Student: The target is Mini-ribonuclease 3 from Fusobacteriaceae.

Target sequence: MVSINLKETNGLVLAYLGDSVWETYVREYFVLKGFNLRNLNNNVVKHVNAKAQSEILKKILPEVDEKYLQIINKAKNGNIKSFPQTCTVMEYREATGFEAYIAALYIDGEIEKIKGIIKNNIG

Starting nanobody sequence: EVQLVESGGGLVQPGGSLRLSCAASGFTFSDYSLGWFRQAPGQEREFVALILRGTGPTDYEDSAKGRFTISRDNAKNTVYLQMNSLKPEDTGVYFCAAAHTDIATGALTLYWGQGTQVTVSS

Here is the predicted structure of the unmutated complex.
Amino acid sequence: MVSINLKETNGLVLAYLGDSVWETYVREYFVLKGFNLRNLNNNVVKHVNAKAQSEILKKILPEVDEKYLQIINKAKNGNIKSFPQTCTVMEYREATGFEAYIAALYIDGEIEKIKGIIKNNIG
Amino acid sequence: EVQLVESGGGLVQPGGSLRLSCAASGFTFSDYSLGWFRQAPGQEREFVALILRGTGPTDYEDSAKGRFTISRDNAKNTVYLQMNSLKPEDTGVYFCAAAHTDIATGALTLYWGQGTQVTVSS
Repeated sequence: MVSINLKETNGLVLAYLGDSVWETYVREYFVLKGFNLRNLNNNVVKHVNAKAQSEILKKILPEVDEKYLQIINKAKNGNIKSFPQTCTVMEYREATGFEAYIAALYIDGEIEKIKGIIKNNIG
Repeated sequence: EVQLVESGGGLVQPGGSLRLSCAASGFTFSDYSLGWFRQAPGQEREFVALILRGTGPTDYEDSAKGRFTISRDNAKNTVYLQMNSLKPEDTGVYFCAAAHTDIATGALTLYWGQGTQVTVSS
């Protein structure tokens, strides 16, 4: 049972939760596609990195409800201290927004939306 | 004790239909994503279909698209594979599988059934 208030939660904290939620669903998808451990990790990493998440966010953004758009924008504009050298600052900010969106969907029980994103962008 | 028990296999003529069932116990069924795999003699186990946890989206291997339908009944803890327009190439042992990744720990759990034989021949 999750008792998190979206308006009171920092966008980077939401992104921290969303990182785990997103990876959970991506892992399950590839396990059930019959991938061995090596291929599983390779396929998962391709879809949980900042560049991949940034690209998914761009594709889905037109369909995002106003409530969640505000959450995404708040997370994108958070105070970041550092980021991986494997992506741009903008890609990192967009990935953070994506993860906050996934967390918000999870907290609100909108699991079918998360699965839809998986189906349309991973499969 | 976790169990996945497949049923509904059998001998069927080309063009026929079968409905496989996999009854689950020992875990919270709705928290698991489910899949069907098949294995022909001397070959590796191959992906057939999956349905993501809850009431989730489905996916199929190419030759199954349009012929097979995976579905789940969370009230009965059962996943189904409806197989239509069966071909000799569909012959094999069909296994159901259940997968769950714990969000808090990252731990992956994967269970397999014992399999049910499907034979498509005239």

Tutor: All structures and outcomes here are computed predictions, with no experimental check.

Student: What does L110→V in the binder's CDR3 do?

Tutor: Predicted affinity is about the same, so the starting sequence remains the best design so far. It has no reliable pose on the target, which leaves no old contacts to compare. The shorter valine only grazes the target's V31.

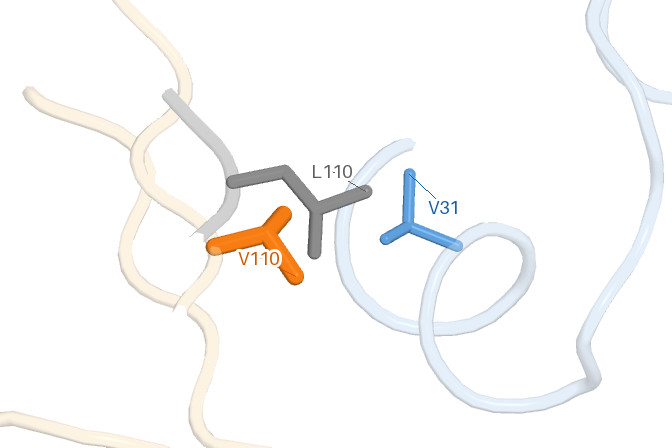
L110→V beside target V31, with the old side chain in gray, the new one in orange and target residues in blue. Throughout, dashed lines are the polar contacts of just the one model drawn; the text counts only contacts that most of the models share.

Student: What about P57→L in CDR2?

Tutor: Computed binding goes up, and this mutant becomes the best design so far. Where there was no dependable pose, L57 now rests against K115, I118 and K119 on a target helix. Leucine probably suits this spot because both isoleucine and the long stems of lysines offer nonpolar surface. Removing proline may also free the loop's backbone.

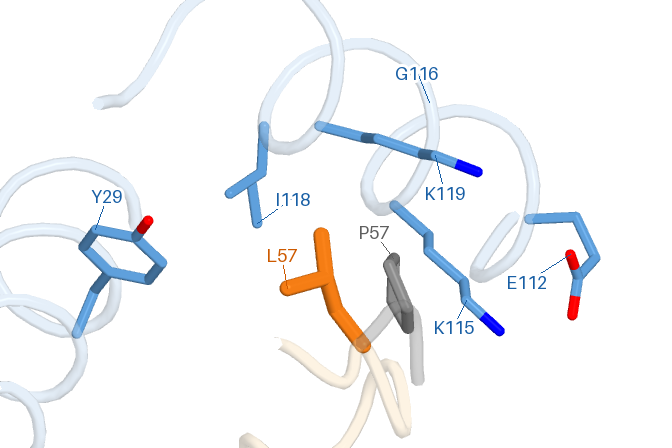
P57→L with target residues including Y29, K115, I118 and K119.

Student: And T55→I, in the same loop?

Tutor: The modelled interaction gets stronger, so I55 is kept along with L57. Threonine and isoleucine both contact the target's Y25, I111, I114 and K115. This patch is largely hydrophobic, so replacing a hydroxyl with hydrocarbon plausibly improves the match. The gain comes even though binder L52 loses its contact with target I118.

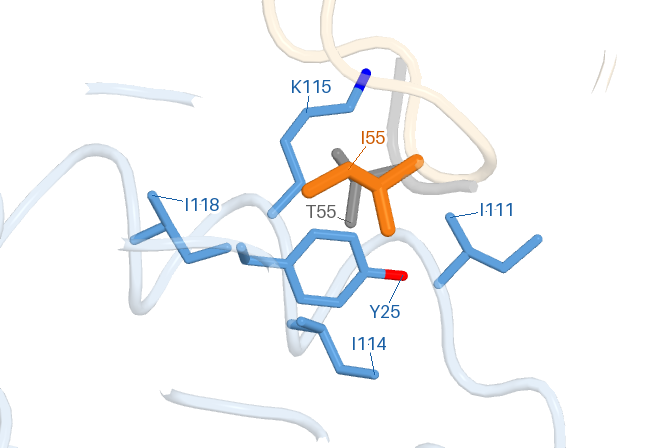
T55→I among target Y25, I111, I114, K115 and I118.

Student: How does R53→H + I55→G + D59→N fare?

Tutor: It brings a large predicted loss and is dropped. The mutant cannot be placed with confidence. Beforehand, binder R53 forms a salt bridge with target E28, binder I55 covers the hydrophobic patch, and binder D59 pairs with target K33 while hydrogen bonding to target Y29. The mutations remove I55's side chain and probably both charges, but their effects cannot be separated.

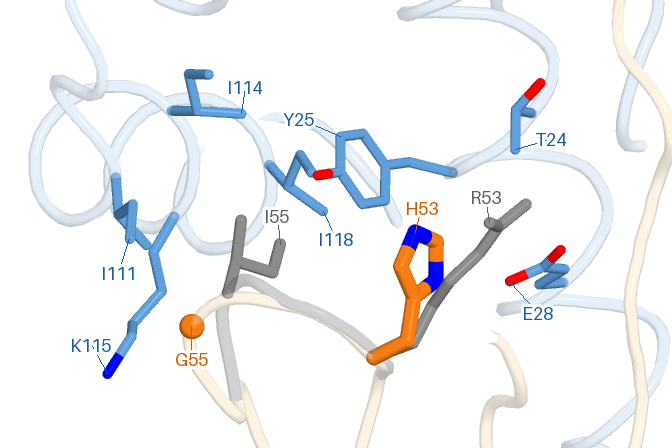
I55→G and R53→H, overlaid on the earlier design's pose, near target Y25, E28, I111 and I114.

Student: What happens with L52→H in CDR2?

Tutor: Predicted affinity is much lower, so leucine stays. L52 lies against the target's E28 and Y29, whereas the histidine mutant has no trustworthy pose. A flat, polar ring may be a poor substitute for a branched aliphatic side chain in this space.

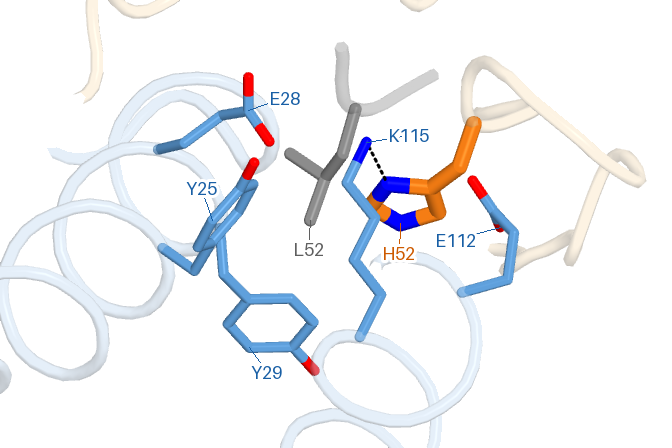
L52→H with nearby target residues Y25, E28 and Y29.

Student: What comes of G54→L + T101→V + I103→L?

Tutor: The combination is computed to be favorable and becomes the best design so far. In CDR2, L54 packs against target I111, which glycine hardly reached. In CDR3, V101 gives up threonine's side-chain hydrogen bond to target E28, but keeps the backbone hydrogen bond and the packing on target T24 and E28, and adds target R27. Binder residue 103 shifts from the target's T24 to its S20 and V21, and binder R53 gains a backbone hydrogen bond with target Y25. Broader nonpolar coverage may explain the gain, though no single mutation can take the credit.

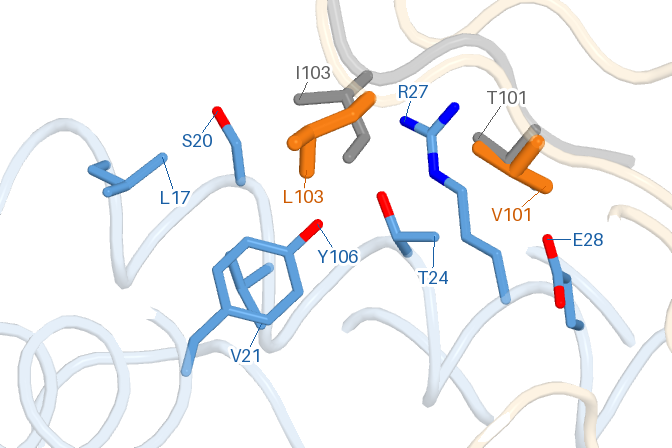
T101→V and I103→L along target S20, V21, T24, R27 and E28.

Student: What does I55→L do?

Tutor: Computed binding goes down, and I55 is retained. Leucine touches the same target residues, Y25, I111, I114 and K115, so the contacts do not explain the drop. Isoleucine branches closer to the backbone, and that shape may fit better.

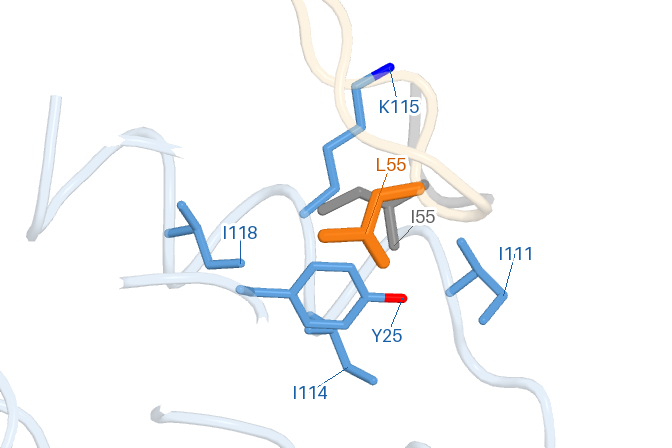
I55→L facing target Y25, I111, I114 and K115.

Student: And I55→V?

Tutor: The modelled interaction is essentially unchanged, and the best design so far keeps isoleucine. Valine loses target I111 but still meets Y25, I114 and K115, while binder L52 regains target I118. Valine branches like isoleucine and lacks threonine's hydroxyl, which suggests that this position prefers a side chain both nonpolar and beta-branched.

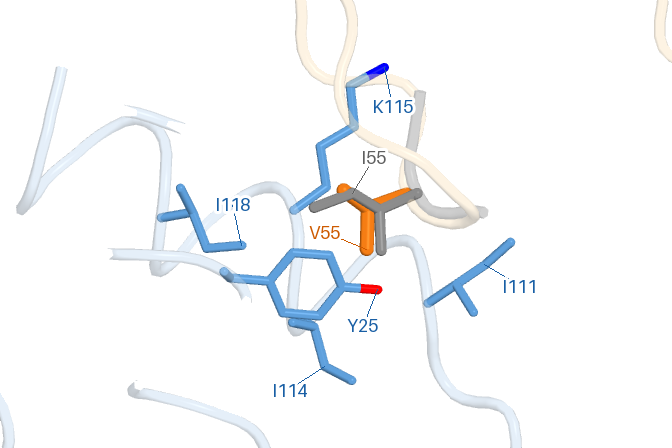
I55→V facing target Y25, I111, I114, K115 and I118.

Student: How about S33→T in CDR1?

Tutor: That is computed to be strongly unfavorable, so serine stays. S33 packs against target E28 and hydrogen bonds to it. Threonine keeps the bond but packs against target L32 instead. Binder R53 also loses its backbone hydrogen bond with target Y25, and binder L110 loses target V31. The extra methyl group may be enough to nudge the neighboring loops out of place.

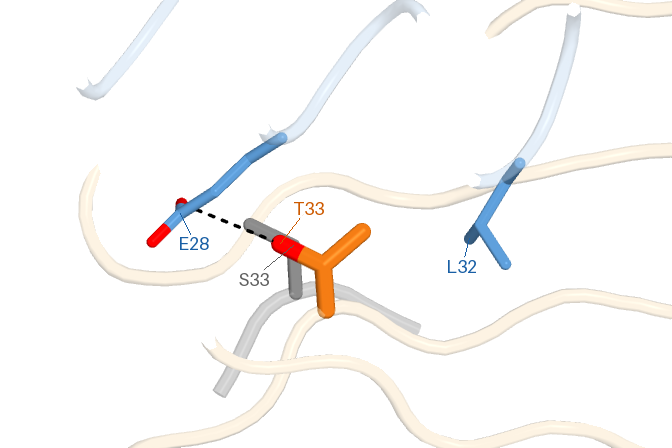
S33→T next to target E28 and L32.

Student: What is the effect of A99→W in CDR3?

Tutor: Predicted affinity falls sharply, and the mutation is discarded. Alanine touches only target L32. Tryptophan reaches the target's E28, V31 and L32 and hydrogen bonds to the E28 backbone, and binder L110 picks up L32 too. However, the binder's S33, F47 and L50 lose their packing on the target's E28, L32 and Y29, respectively. The big ring seems to win local contacts by prying the surrounding interface apart.

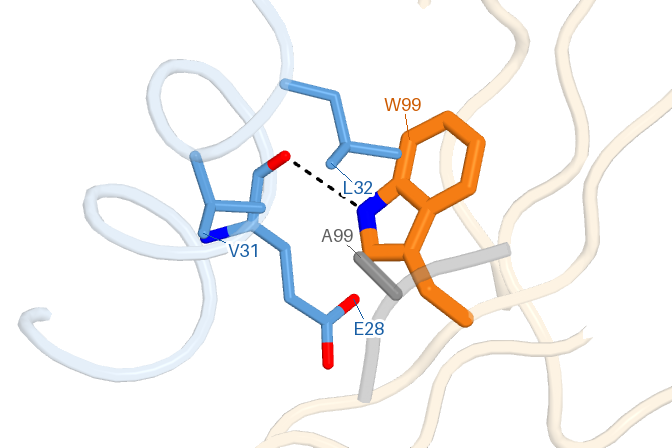
A99→W beside target E28, V31 and L32.

Student: What about L52→W?

Tutor: The modelled interaction gets far weaker, so L52 remains. Leucine's packing on target E28 and Y29 gives way to a complex with no reliable pose. Histidine and tryptophan both do badly here despite their different polarity, so the trouble may be fitting a rigid ring.

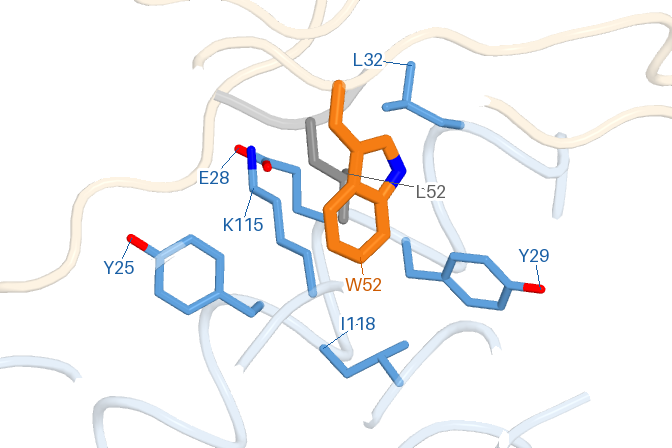
L52→W among target Y25, E28, Y29 and L32.

Student: How does D59→G + L103→Y + L108→D turn out?

Tutor: Computed binding drops steeply, and none of these is kept. In the best design so far, binder D59 engages target Y29 and K33, binder L103 covers target S20 and V21, and binder L108 leans on target V31. The mutant has no convincing pose. Losing a salt bridge, enlarging residue 103 or putting a charge beside valine could each contribute.

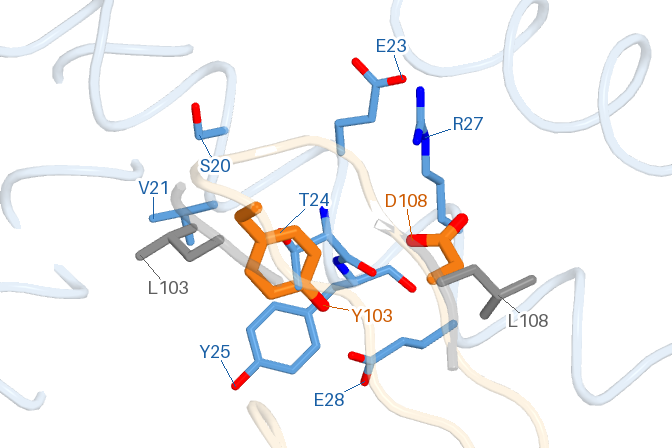
L103→Y and L108→D, overlaid on the earlier design's pose, near target S20, V21, T24 and R27.

Student: And L57→P + A99→V + V101→T?

Tutor: The predicted loss is large, so the best design so far stands. L57 contacts the target's Y29, K115 and K119, while proline holds only K115. T101 keeps the backbone hydrogen bond to target E28 but loses valine's packing, and V99 spreads from target L32 to E28 and V31. Elsewhere, binder L54 trades target I111 for Y25, binder L103 loses target V21, and binder G56 gains a backbone hydrogen bond to target K115. Undoing earlier mutations at 57 and 101 likely matters, so V99 cannot be judged alone.

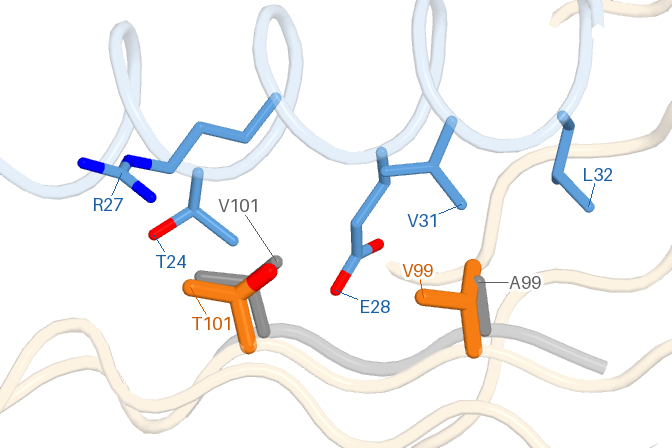
V101→T and A99→V with target T24, R27, E28, V31 and L32.

Student: What does S33→I do?

Tutor: Predicted affinity is far lower, and S33 is kept. Isoleucine cannot make serine's side-chain hydrogen bond to target E28, and no dependable pose emerges. Since threonine keeps that bond and still fares badly, added bulk is the likelier shared cause.

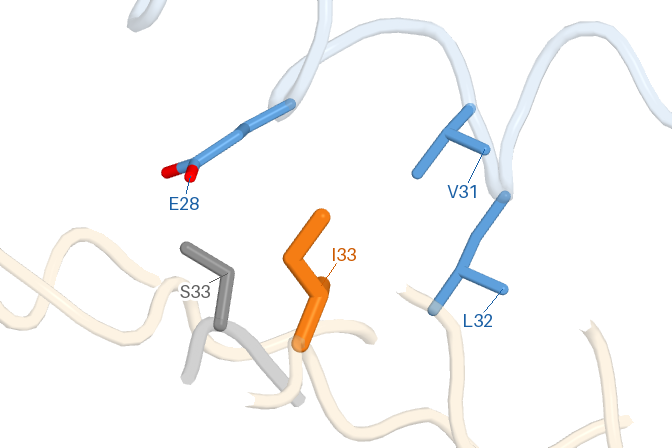
S33→I near target E28, V31 and L32.

Student: What happens with L50→Y + I55→Q + V101→Y?

Tutor: This mutant is computed to be highly unfavorable and is set aside. Its placement is too uncertain to give contacts. Binder L50 ordinarily sits against target Y29, L32 and K33, and binder V101 against target T24, R27 and E28. Tyrosines might crowd both sites, and glutamine at 55 brings a polar amide to the hydrophobic patch, but no one cause is isolated.

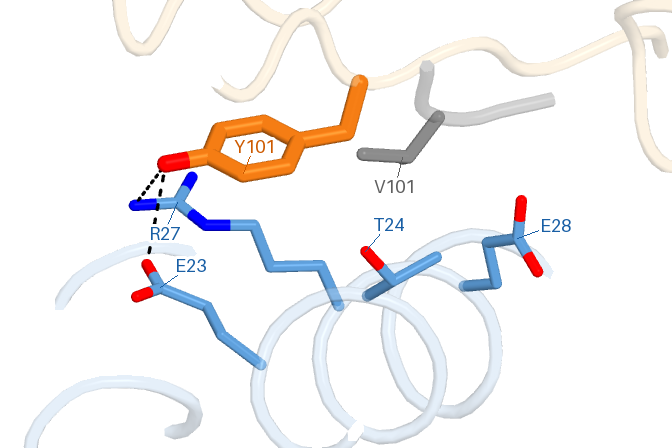
V101→Y alongside target E23, T24, R27 and E28.

Student: Which design is best overall?

Tutor: The one carrying G54→L + T55→I + P57→L + T101→V + I103→L. Its predicted affinity is far higher than the starting nanobody's, and its interface is modelled with confidence.

Final sequence: EVQLVESGGGLVQPGGSLRLSCAASGFTFSDYSLGWFRQAPGQEREFVALILRLIGLTDYEDSAKGRFTISRDNAKNTVYLQMNSLKPEDTGVYFCAAAHVDLATGALTLYWGQGTQVTVSS

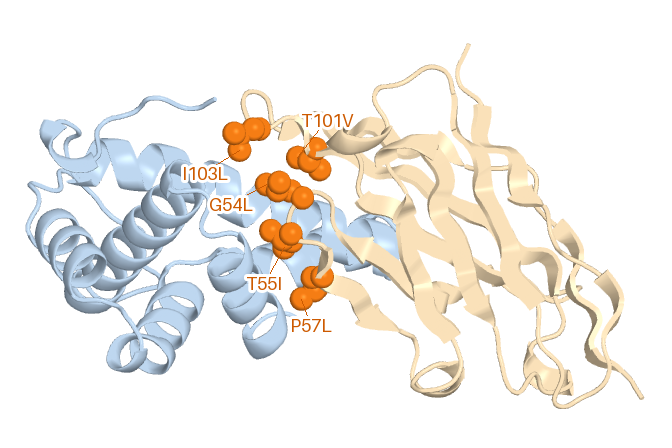
The final complex, with the target in pale blue, the binder in pale orange and side chains that differ from the start as orange spheres.

Student: So what does this target want from a binder?

Tutor: The predictions favor medium-sized aliphatic side chains against its helices. In CDR2, that means isoleucine or valine at 55 for the patch around target Y25 and I114, and leucine at 57 along target K115 and K119. The binder's L54, V101 and L103 are favored as a group. Its F37, F47 and L50 cover target L32 and K33, and its L108 and L110 cover target V31.

The favored design also keeps polar anchors: binder S33 and R53 on target E28, and binder D59 on target Y29 and K33, though neither charged residue is tested alone.

Finally, the predictions favor a small serine at binder position 33, alanine at 99 and leucine at 52. They argue against extra bulk at 33, tryptophan at 99, rings at 52, threonine or leucine at 55, and proline at 57.